Antibody Fv variants against the metal-binding protein SmbP

The target was the metal-binding protein SmbP from Gammaproteobacteria: MKKIAFIGCALLLVSSLGFAKDDHHECESALDKLKAAGEQDFVSTGHHEHQQAKEAHASGDYKKCADQASKALDHLKQG

The starting antibody Fv, numbered sequentially along each chain, was: VH: EVTLKESGPALVKPTQTLTLTCTFSGFSFSEPGTILGWIRQPPGKALEWLANISDYDEEFYNPSLKNRLTISKDTSKNQVVLTMTNMDPVDTATYYCARLNKQYFAVWGQGTMVTVSS VL: DIQMTQSPSSLSASVGDRVTITCLASEDIDDSLAWYQQKPGKAPKLLIYAADTLESGVPSRFSGSGSGTDYTLTISSLQPEDFATYYCQQRDDNPPTFGGGTKVEIK

Computed backbone of the complex, before any changes:
């Protein structure tokens, strides 16, 4: 749904370049938001995604980190 | 210039706990993206990754050794410490500290040889 | 764990020879492969990462190629200082794993 937002793909290579070069910042920003979250704070696969994000960060894989941390954020309990 | 140096005992008896220290310079954990790891190499054999620690205090261990390994950092001394419990003669190896760049170990210490023997 | 198989385990070659070393992964590693050089008594040195990208300061006679499960390190014109053991490493899946090494001896 959001993937074909058209912004990063069609028009400006700058948008695509910006996304790729900011994976490290996106990863850490999402991890900072998850810092206080424990297993019981997640629904669905959120805890697993949080652990995968931390593992990827410690391996320098910031693209995987950003992806997994974003999914974990989507799986935080409301409230 | 980035440098790393491993230190610790050259000889450890079976069942003892090994503690190794990596002292580094030219960077710090206050720099974003700082990750250090430990790798070992038995004499004449392949390299084996042991553990990583990040600027976010994330610890990541080789699953085959997870219950025996602890990695920590002392940012005031620019040190990373690896502890490995229940040493056995098969753990005889050269132990290296290294820094990751772009997901790969780009800068290595000189290594320290640890012999596990009665 | 992804197993990395290097071949040959050793080879002898003359200065000026083209040397080829192969690394086979037990599954597709999507170019997430590095090559290291290790001289006797020294720590490994990163030569190539991401299968084909040369690390800064590494002579251009070294090159990497391959995809999927099959990867190759090539030394286009072997020099006396290239006497060493060479290791591949994958980073596609944890734990990162290394090949068994290829010892290059210069005649």
């Amino acid at each position: 749904m959001k993937k074909i937002a058209f912004i990063g793909c069609a028009l400006l290579l700058v948008s695509s370049l910006g996304f790729a070069k900011d994976d490290h910042h996106e990863c850490e920003s999402a991890l900072d938001k998850l810092k206080a979250a424990g297993e019981q704070d997640f629904v669905s696969t959120g805890h697993h995604e949080h652990q995968q994000a931390k593992e990827a960060h410690a391996s320098g894989d910031y693209k995987k980190c950003a992806d997994q941390a974003s999914k974990a954020l989507d799986h935080l309990k409301q409230g | 210039e980035v440098t790393l140096k491993e230190s610790g005992p050259a000889l450890v008896k079976p069942t003892q706990t090994l503690t190794l220290t990596c002292t580094f310079s030219g960077f710090s954990f206050s720099e974003p993206g700082t990750i250090l790891g430990w790798i070992r190499q038995p004499p004449g054999k392949a390299l084996e990754w042991l553990a990583n620690i990040s600027d976010y205090d994330e610890e990541f261990y080789n699953p085959s050794l997870k219950n025996r390994l602890t990695i920590s950092k002392d940012t005031s001394k620019n040190q990373v410490v690896l502890t490995m419990t229940n040493m056995d003669p098969v753990d005889t190896a050269t132990y290296y500290c290294a820094r990751l760049n772009k997901q790969y170990f780009a800068v290595w210490g000189q290594g320290t040889m640890v012999t596990v023997s009665s | 764990d992804i197993q990395m198989t290097q071949s040959p385990s050793s080879l002898s070659a003359s200065v000026g020879d083209r040397v080829t070393i192969t690394c086979l992964a037990s599954e597709d590693i999507d170019d997430s492969l590095a090559w290291y050089q290790q001289k006797p008594g020294k720590a490994p040195k990163l030569l190539i990462y991401a299968a084909d990208t040369l690390e800064s300061g590494v002579p251009s006679r070294f090159s990497g190629s391959g995809s999927g499960t099959d990867y190759t390190l090539t030394i286009s014109s072997l020099q006396p200082e290239d006497f060493a053991t060479y290791y591949c490493q994958q980073r596609d899946d944890n734990p990162p794993t290394f090949g068994g090494g290829t010892k290059v001896e210069i005649k």

All structures and outcomes here were predicted by computation, and none was checked by experiment.

The first trial swapped heavy-chain tyrosine 56 to phenylalanine in CDR-H2, and the modelled interface deteriorated. Tyr56 had rested against target Glu28, Asp32 and His57 and hydrogen-bonded to Asp32. The variant could not be placed reliably, perhaps because phenylalanine lacks the hydroxyl for that bond. The starting design remained the template, the best design so far.

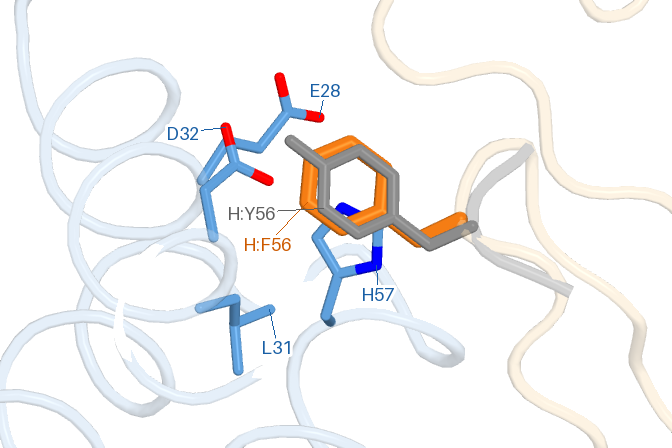
Heavy-chain tyrosine 56 (gray) to phenylalanine (orange), overlaid on the earlier pose, with target Glu28, Leu31, Asp32 and His57 in blue. Each close-up shows one of several predicted models, with close polar atoms joined by dashes; only those that persist from model to model count as bonds in the text.

Swapping heavy-chain isoleucine 35 to valine in CDR-H1 made the modelled interface deteriorate sharply. Ile35 had leaned on target Ala58, and the variant had no dependable binding mode. Valine, a carbon shorter, may not reach so small a partner.

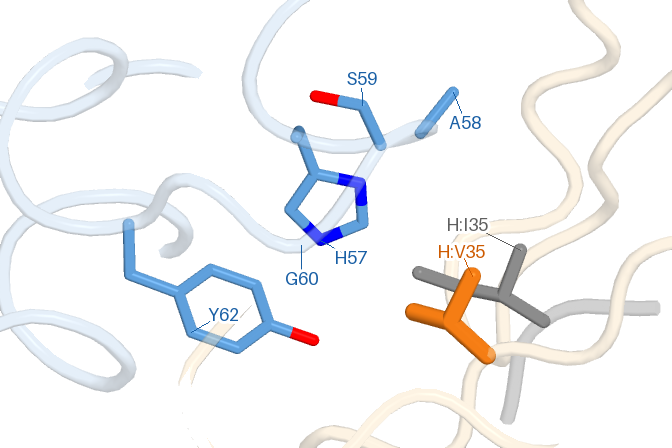
Heavy-chain isoleucine 35 to valine, near target His57, Ala58 and Ser59.

The third trial combined heavy-chain tyrosine 56 to arginine, glutamate 58 to phenylalanine and glutamine 103 to asparagine. The modelled interface deteriorated badly. Besides the Tyr56 contacts, the template had Glu58 against target Lys54 and His57, and Gln103 of CDR-H3 against target Gly60 and Asp61. The variant's placement was uncertain, and no swap could be blamed alone.

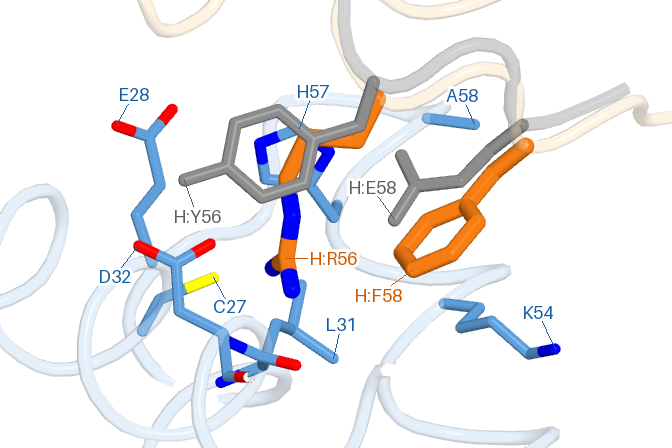
Heavy-chain glutamate 58 to phenylalanine and tyrosine 56 to arginine, overlaid on the earlier pose, with target Glu28, Asp32, Lys54 and His57.

With heavy-chain phenylalanine 60 to leucine in CDR-H2, the modelled interface improved greatly. Phe60 had lain against target Glu55; Leu60 kept that contact and also reached target Ala58. The smaller, branched side chain probably fitted the helix surface better than a flat ring. This variant became the template.

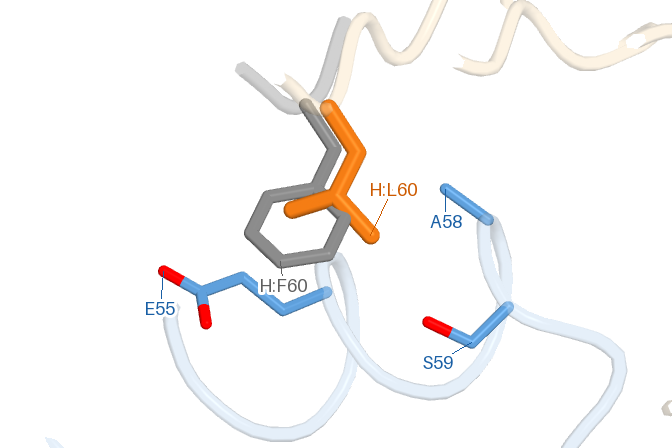
Heavy-chain phenylalanine 60 to leucine, beside target Glu55, Ala58 and Ser59.

Changing heavy-chain lysine 102 to glutamine in CDR-H3 left the modelled interface essentially unchanged. Lysine had only grazed target Ser59, Gly60 and Tyr62, and glutamine still brushed Ser59 and Gly60, so the charge seemed to matter little. The swap was not kept.

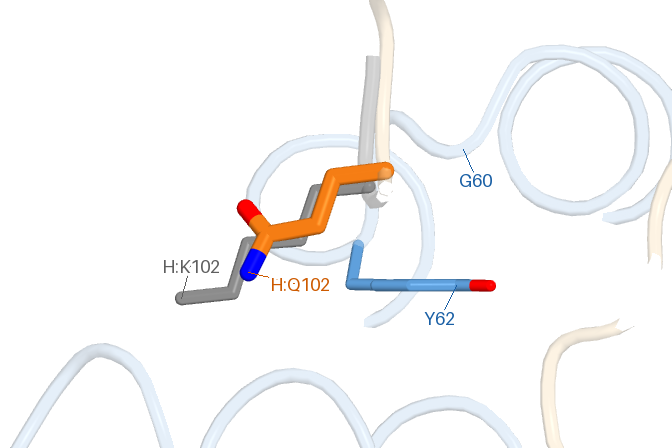
Heavy-chain lysine 102 to glutamine, with target Gly60 and Tyr62.

Next came heavy-chain tyrosine 56 to lysine, and the modelled interface deteriorated severely. The ring had covered target Glu28, Leu31, Asp32 and His57, whereas the lysine variant found no convincing position. A charge complementary to the nearby acids apparently could not replace the ring and its hydrogen bond.

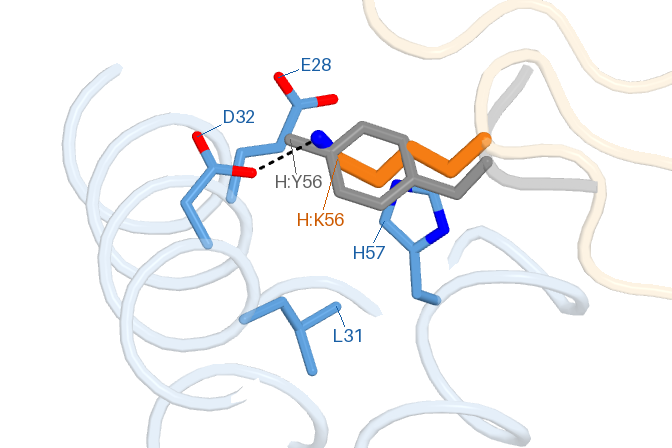
Heavy-chain tyrosine 56 to lysine, facing target Glu28, Leu31, Asp32 and His57.

The seventh trial took heavy-chain glutamate 58 to phenylalanine on its own, and the modelled interface improved. This CDR-H2 position gave up a hydrogen bond to target His57 but stayed against Lys54 and His57 and added target Leu31, a plausible hydrophobic partner for the ring. Heavy-chain Ser54 now bonded to His57 instead. Heavy-chain Leu60 slipped off target Ala58, while target Ser59 lost its packing with light-chain Arg91 and its hydrogen bond with light-chain Asn94. The variant became the template.

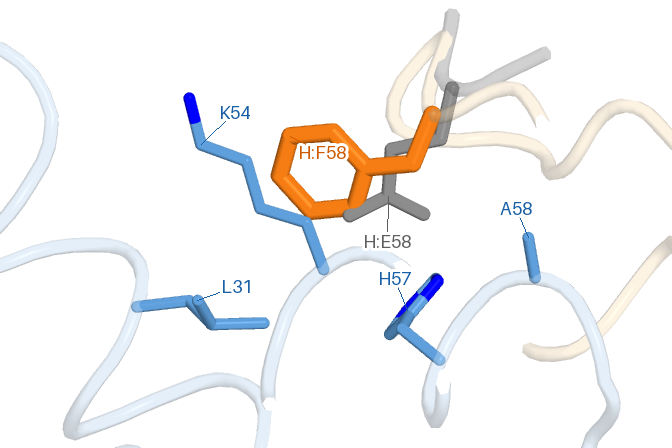
Heavy-chain glutamate 58 to phenylalanine, among target Leu31, Lys54, His57 and Ala58.

Heavy-chain glycine 33 to methionine and glutamine 103 to asparagine were then joined by light-chain asparagine 94 to proline. The modelled interface deteriorated steeply. Met33 pressed against target His24 and Tyr62, which glycine had only skimmed. Asn103 bonded to the backbone of target Gly60 but lost Asp61, Pro94 made only glancing contacts, and light-chain Asp93 gained a salt bridge with target Lys64. The added contacts did not explain the decline, and the swaps' effects could not be separated.

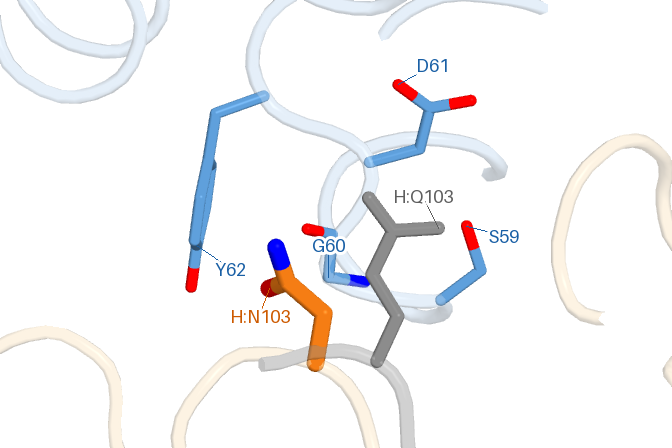
Heavy-chain glutamine 103 to asparagine, near target Gly60, Asp61 and Tyr62.

The ninth trial grouped heavy-chain leucine 60 to glutamate, heavy-chain glutamine 103 to arginine and light-chain asparagine 94 to threonine, and the modelled interface deteriorated greatly. No trustworthy arrangement emerged. Leu60 had sat against target Glu55, so repulsion between glutamates was a possible cause, though that swap was not isolated.

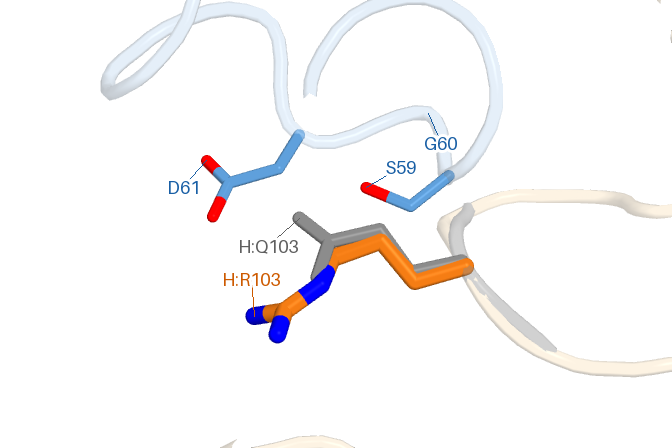
Heavy-chain glutamine 103 to arginine, overlaid on the earlier pose, with target Ser59, Gly60 and Asp61.

After a swap of heavy-chain glutamine 103 to aspartate, the modelled interface deteriorated. Asp103 held on to target Gly60 but left Asp61, perhaps repelled by its like charge. Light-chain Arg91 formed a salt bridge with that target aspartate and lost its hydrogen bond to the backbone of target Ser59.

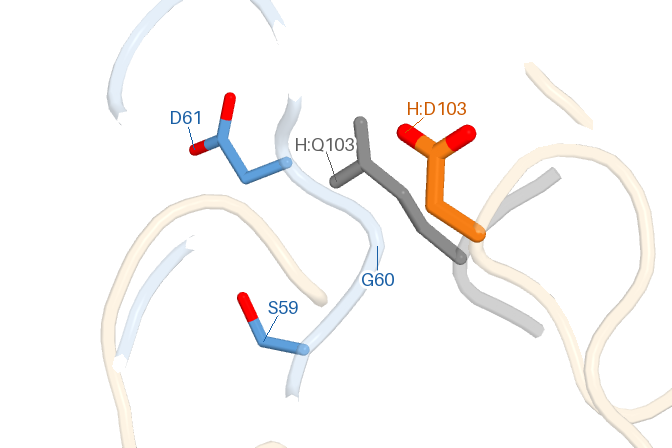
Heavy-chain glutamine 103 to aspartate, beside target Ser59, Gly60 and Asp61.

Taking heavy-chain aspartate 55 to serine in CDR-H2 caused the modelled interface to deteriorate sharply. Asp55 had been close to the similarly charged target Glu28. Serine removed that pairing and lightly touched target Glu28 and His57, while heavy-chain Ser54 settled against His57. These contacts did not account for the loss.

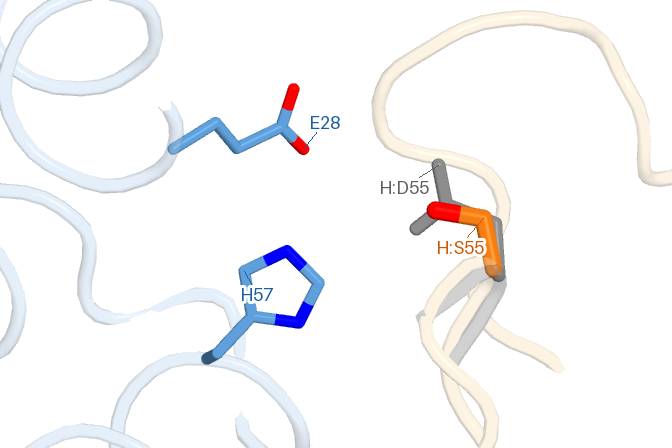
Heavy-chain aspartate 55 to serine, with target Glu28 and His57.

The twelfth trial combined heavy-chain glutamine 103 to arginine with light-chain arginine 91 to tyrosine and aspartate 93 to glutamate, both in CDR-L3. The modelled interface held about level. Arg103 added a salt bridge with target Asp61, Tyr91 lost the bond to the target Ser59 backbone, and light-chain position 93 had no lasting contact before or after. Gain and loss may have cancelled, and the template stayed.

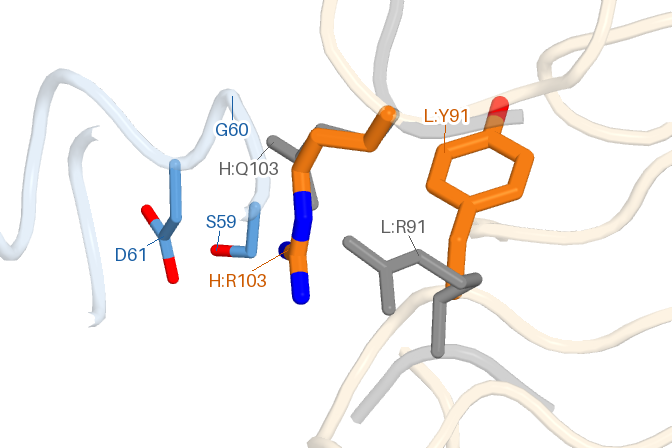
Heavy-chain glutamine 103 to arginine and light-chain arginine 91 to tyrosine, near target Ser59, Gly60 and Asp61.

With heavy-chain glycine 33 to valine in CDR-H1, the modelled interface deteriorated badly. Like methionine earlier, valine turned a faint approach to target His24 and Tyr62 into close contact. A side chain here may crowd the target or disturb a loop shape that depends on glycine.

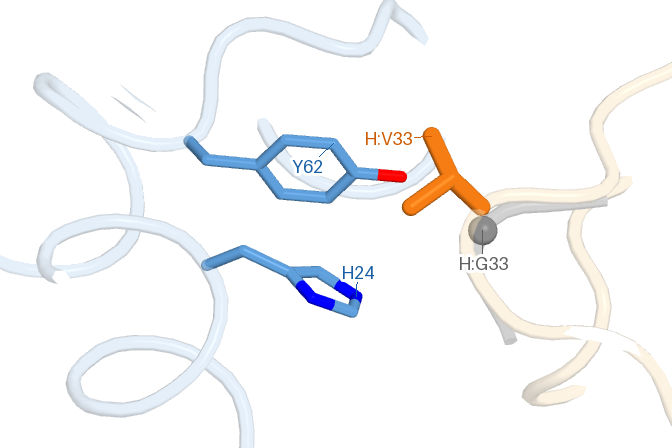
Heavy-chain glycine 33 to valine, facing target His24 and Tyr62.

Swapping heavy-chain tyrosine 56 to isoleucine made the modelled interface deteriorate severely. Ile56 still met target Glu28 and His57 but lost both the packing and the hydrogen bond with Asp32. Together with the other swaps here, this suggested that both ring and hydroxyl mattered.

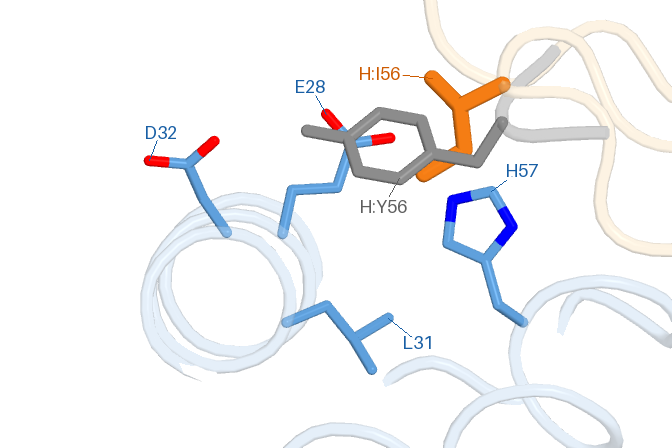
Heavy-chain tyrosine 56 to isoleucine, with target Glu28, Leu31, Asp32 and His57.

The fifteenth trial brought together heavy-chain serine 54 to aspartate, heavy-chain glutamate 59 to lysine and light-chain arginine 91 to tyrosine. The modelled interface improved. Asp54 retained serine's hydrogen bond to target His57 and its contact with Ala58, and added packing against His57 and a bond to the Ala58 backbone. Lys59 brushed target Glu55 as well as Ala58, and its positive charge may have suited that acidic neighbour. Tyr91 again gave up the bond to target Ser59. No swap could be credited alone, and all three entered the template.

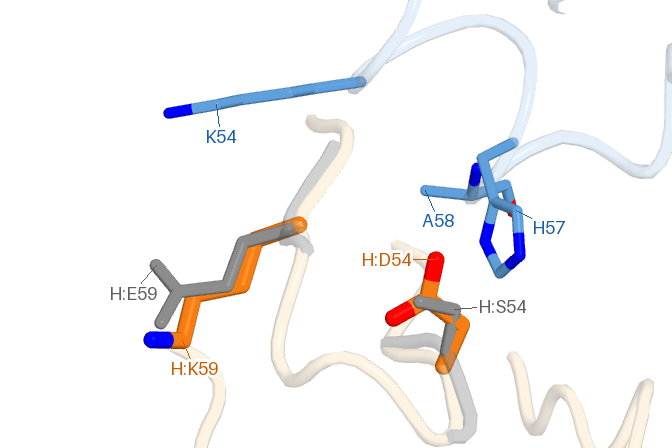
Heavy-chain serine 54 to aspartate and glutamate 59 to lysine, with target Lys54, His57 and Ala58.

Heavy-chain leucine 60 to tyrosine followed, and the modelled interface deteriorated greatly. Leu60 had nestled against target Glu55 and Ser59, but the variant could not be positioned with confidence. As with the original phenylalanine, an aromatic ring seemed too bulky here.

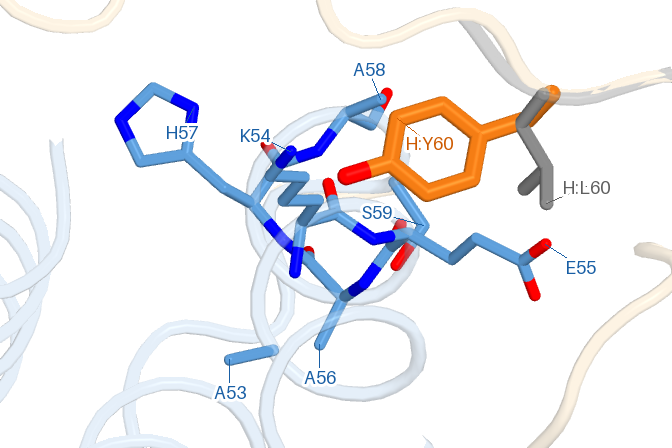
Heavy-chain leucine 60 to tyrosine, overlaid on the earlier pose, along target Glu55, Ala58 and Ser59.

On changing heavy-chain leucine 100 to arginine in CDR-H3, the modelled interface deteriorated steeply. Leucine had scarcely reached target Ser59, whereas arginine lay against it and bonded to its backbone. The contacts left the result unexplained, although burying a large charged group can be costly.

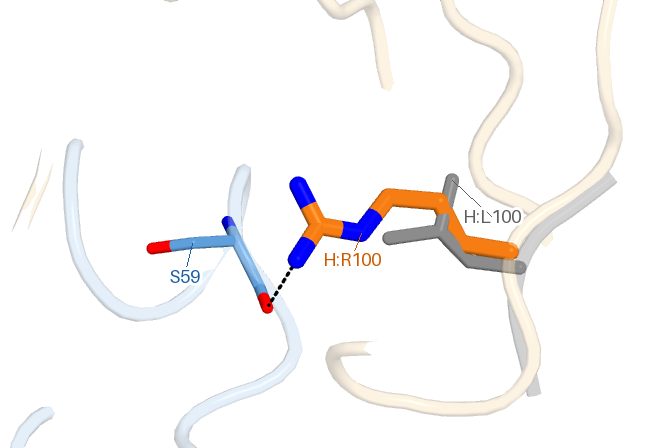
Heavy-chain leucine 100 to arginine, beside target Ser59.

Swapping heavy-chain glutamine 103 to methionine left the modelled interface much as it was. The side chain moved from target Gly60 and Asp61 to Ser59. Heavy-chain Leu60 regained target Ala58 and light-chain Asn94 bonded to Ser59, but heavy-chain Ile35 and Asp54 lost their packing against target Ala58 and His57, respectively. The exchanges appeared to balance, and the swap was not kept.

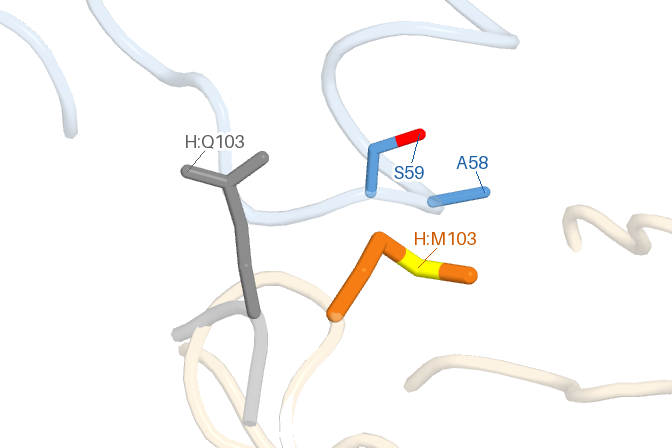
Heavy-chain glutamine 103 to methionine, with the earlier binder overlaid on the new pose, near target Ala58 and Ser59.

The best design came from the fifteenth trial and carried heavy-chain Asp54, Phe58, Lys59 and Leu60 with light-chain Tyr91. Its modelled interface was confidently predicted and greatly improved over the start.

Its sequence was: VH: EVTLKESGPALVKPTQTLTLTCTFSGFSFSEPGTILGWIRQPPGKALEWLANIDDYDFKLYNPSLKNRLTISKDTSKNQVVLTMTNMDPVDTATYYCARLNKQYFAVWGQGTMVTVSS VL: DIQMTQSPSSLSASVGDRVTITCLASEDIDDSLAWYQQKPGKAPKLLIYAADTLESGVPSRFSGSGSGTDYTLTISSLQPEDFATYYCQQYDDNPPTFGGGTKVEIK

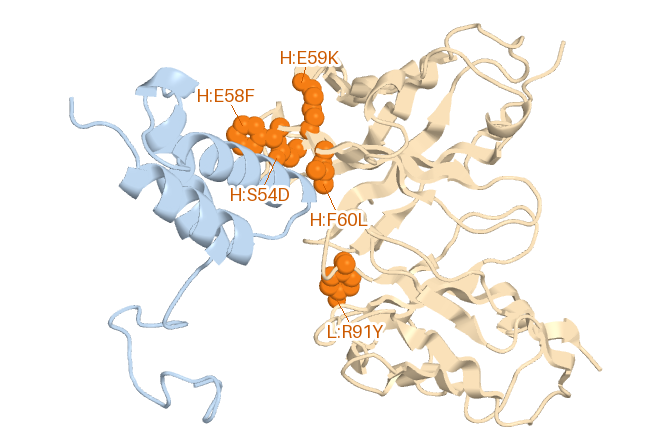
The whole final complex, with the target pale blue, the binder pale orange and side chains that differ from the start as orange spheres.

Overall, the predictions favored an interface carried by heavy-chain CDR-H2 against the target's helices. In that loop they preferred tyrosine at 56 to bond with target Asp32, phenylalanine at 58 to cover target Leu31, Lys54 and His57, and a compact leucine at 60 beside target Glu55. Target Ala58 was held by the hydrophobic heavy-chain Ile35 and by hydrogen bonds to its backbone from heavy-chain Asn52 and Asp54, the latter tested only alongside heavy-chain Lys59 and light-chain Tyr91. Heavy-chain Gln103 covered the target's Gly60 and Asp61 loop, although methionine served about as well.

In the heavy chain, the predictions disfavored replacing Tyr56, shortening Ile35, enlarging Gly33, or placing an aromatic ring at 60, arginine at 100 or aspartate at 103. They also favored keeping heavy-chain Asp55 over serine, despite the like charge on nearby target Glu28.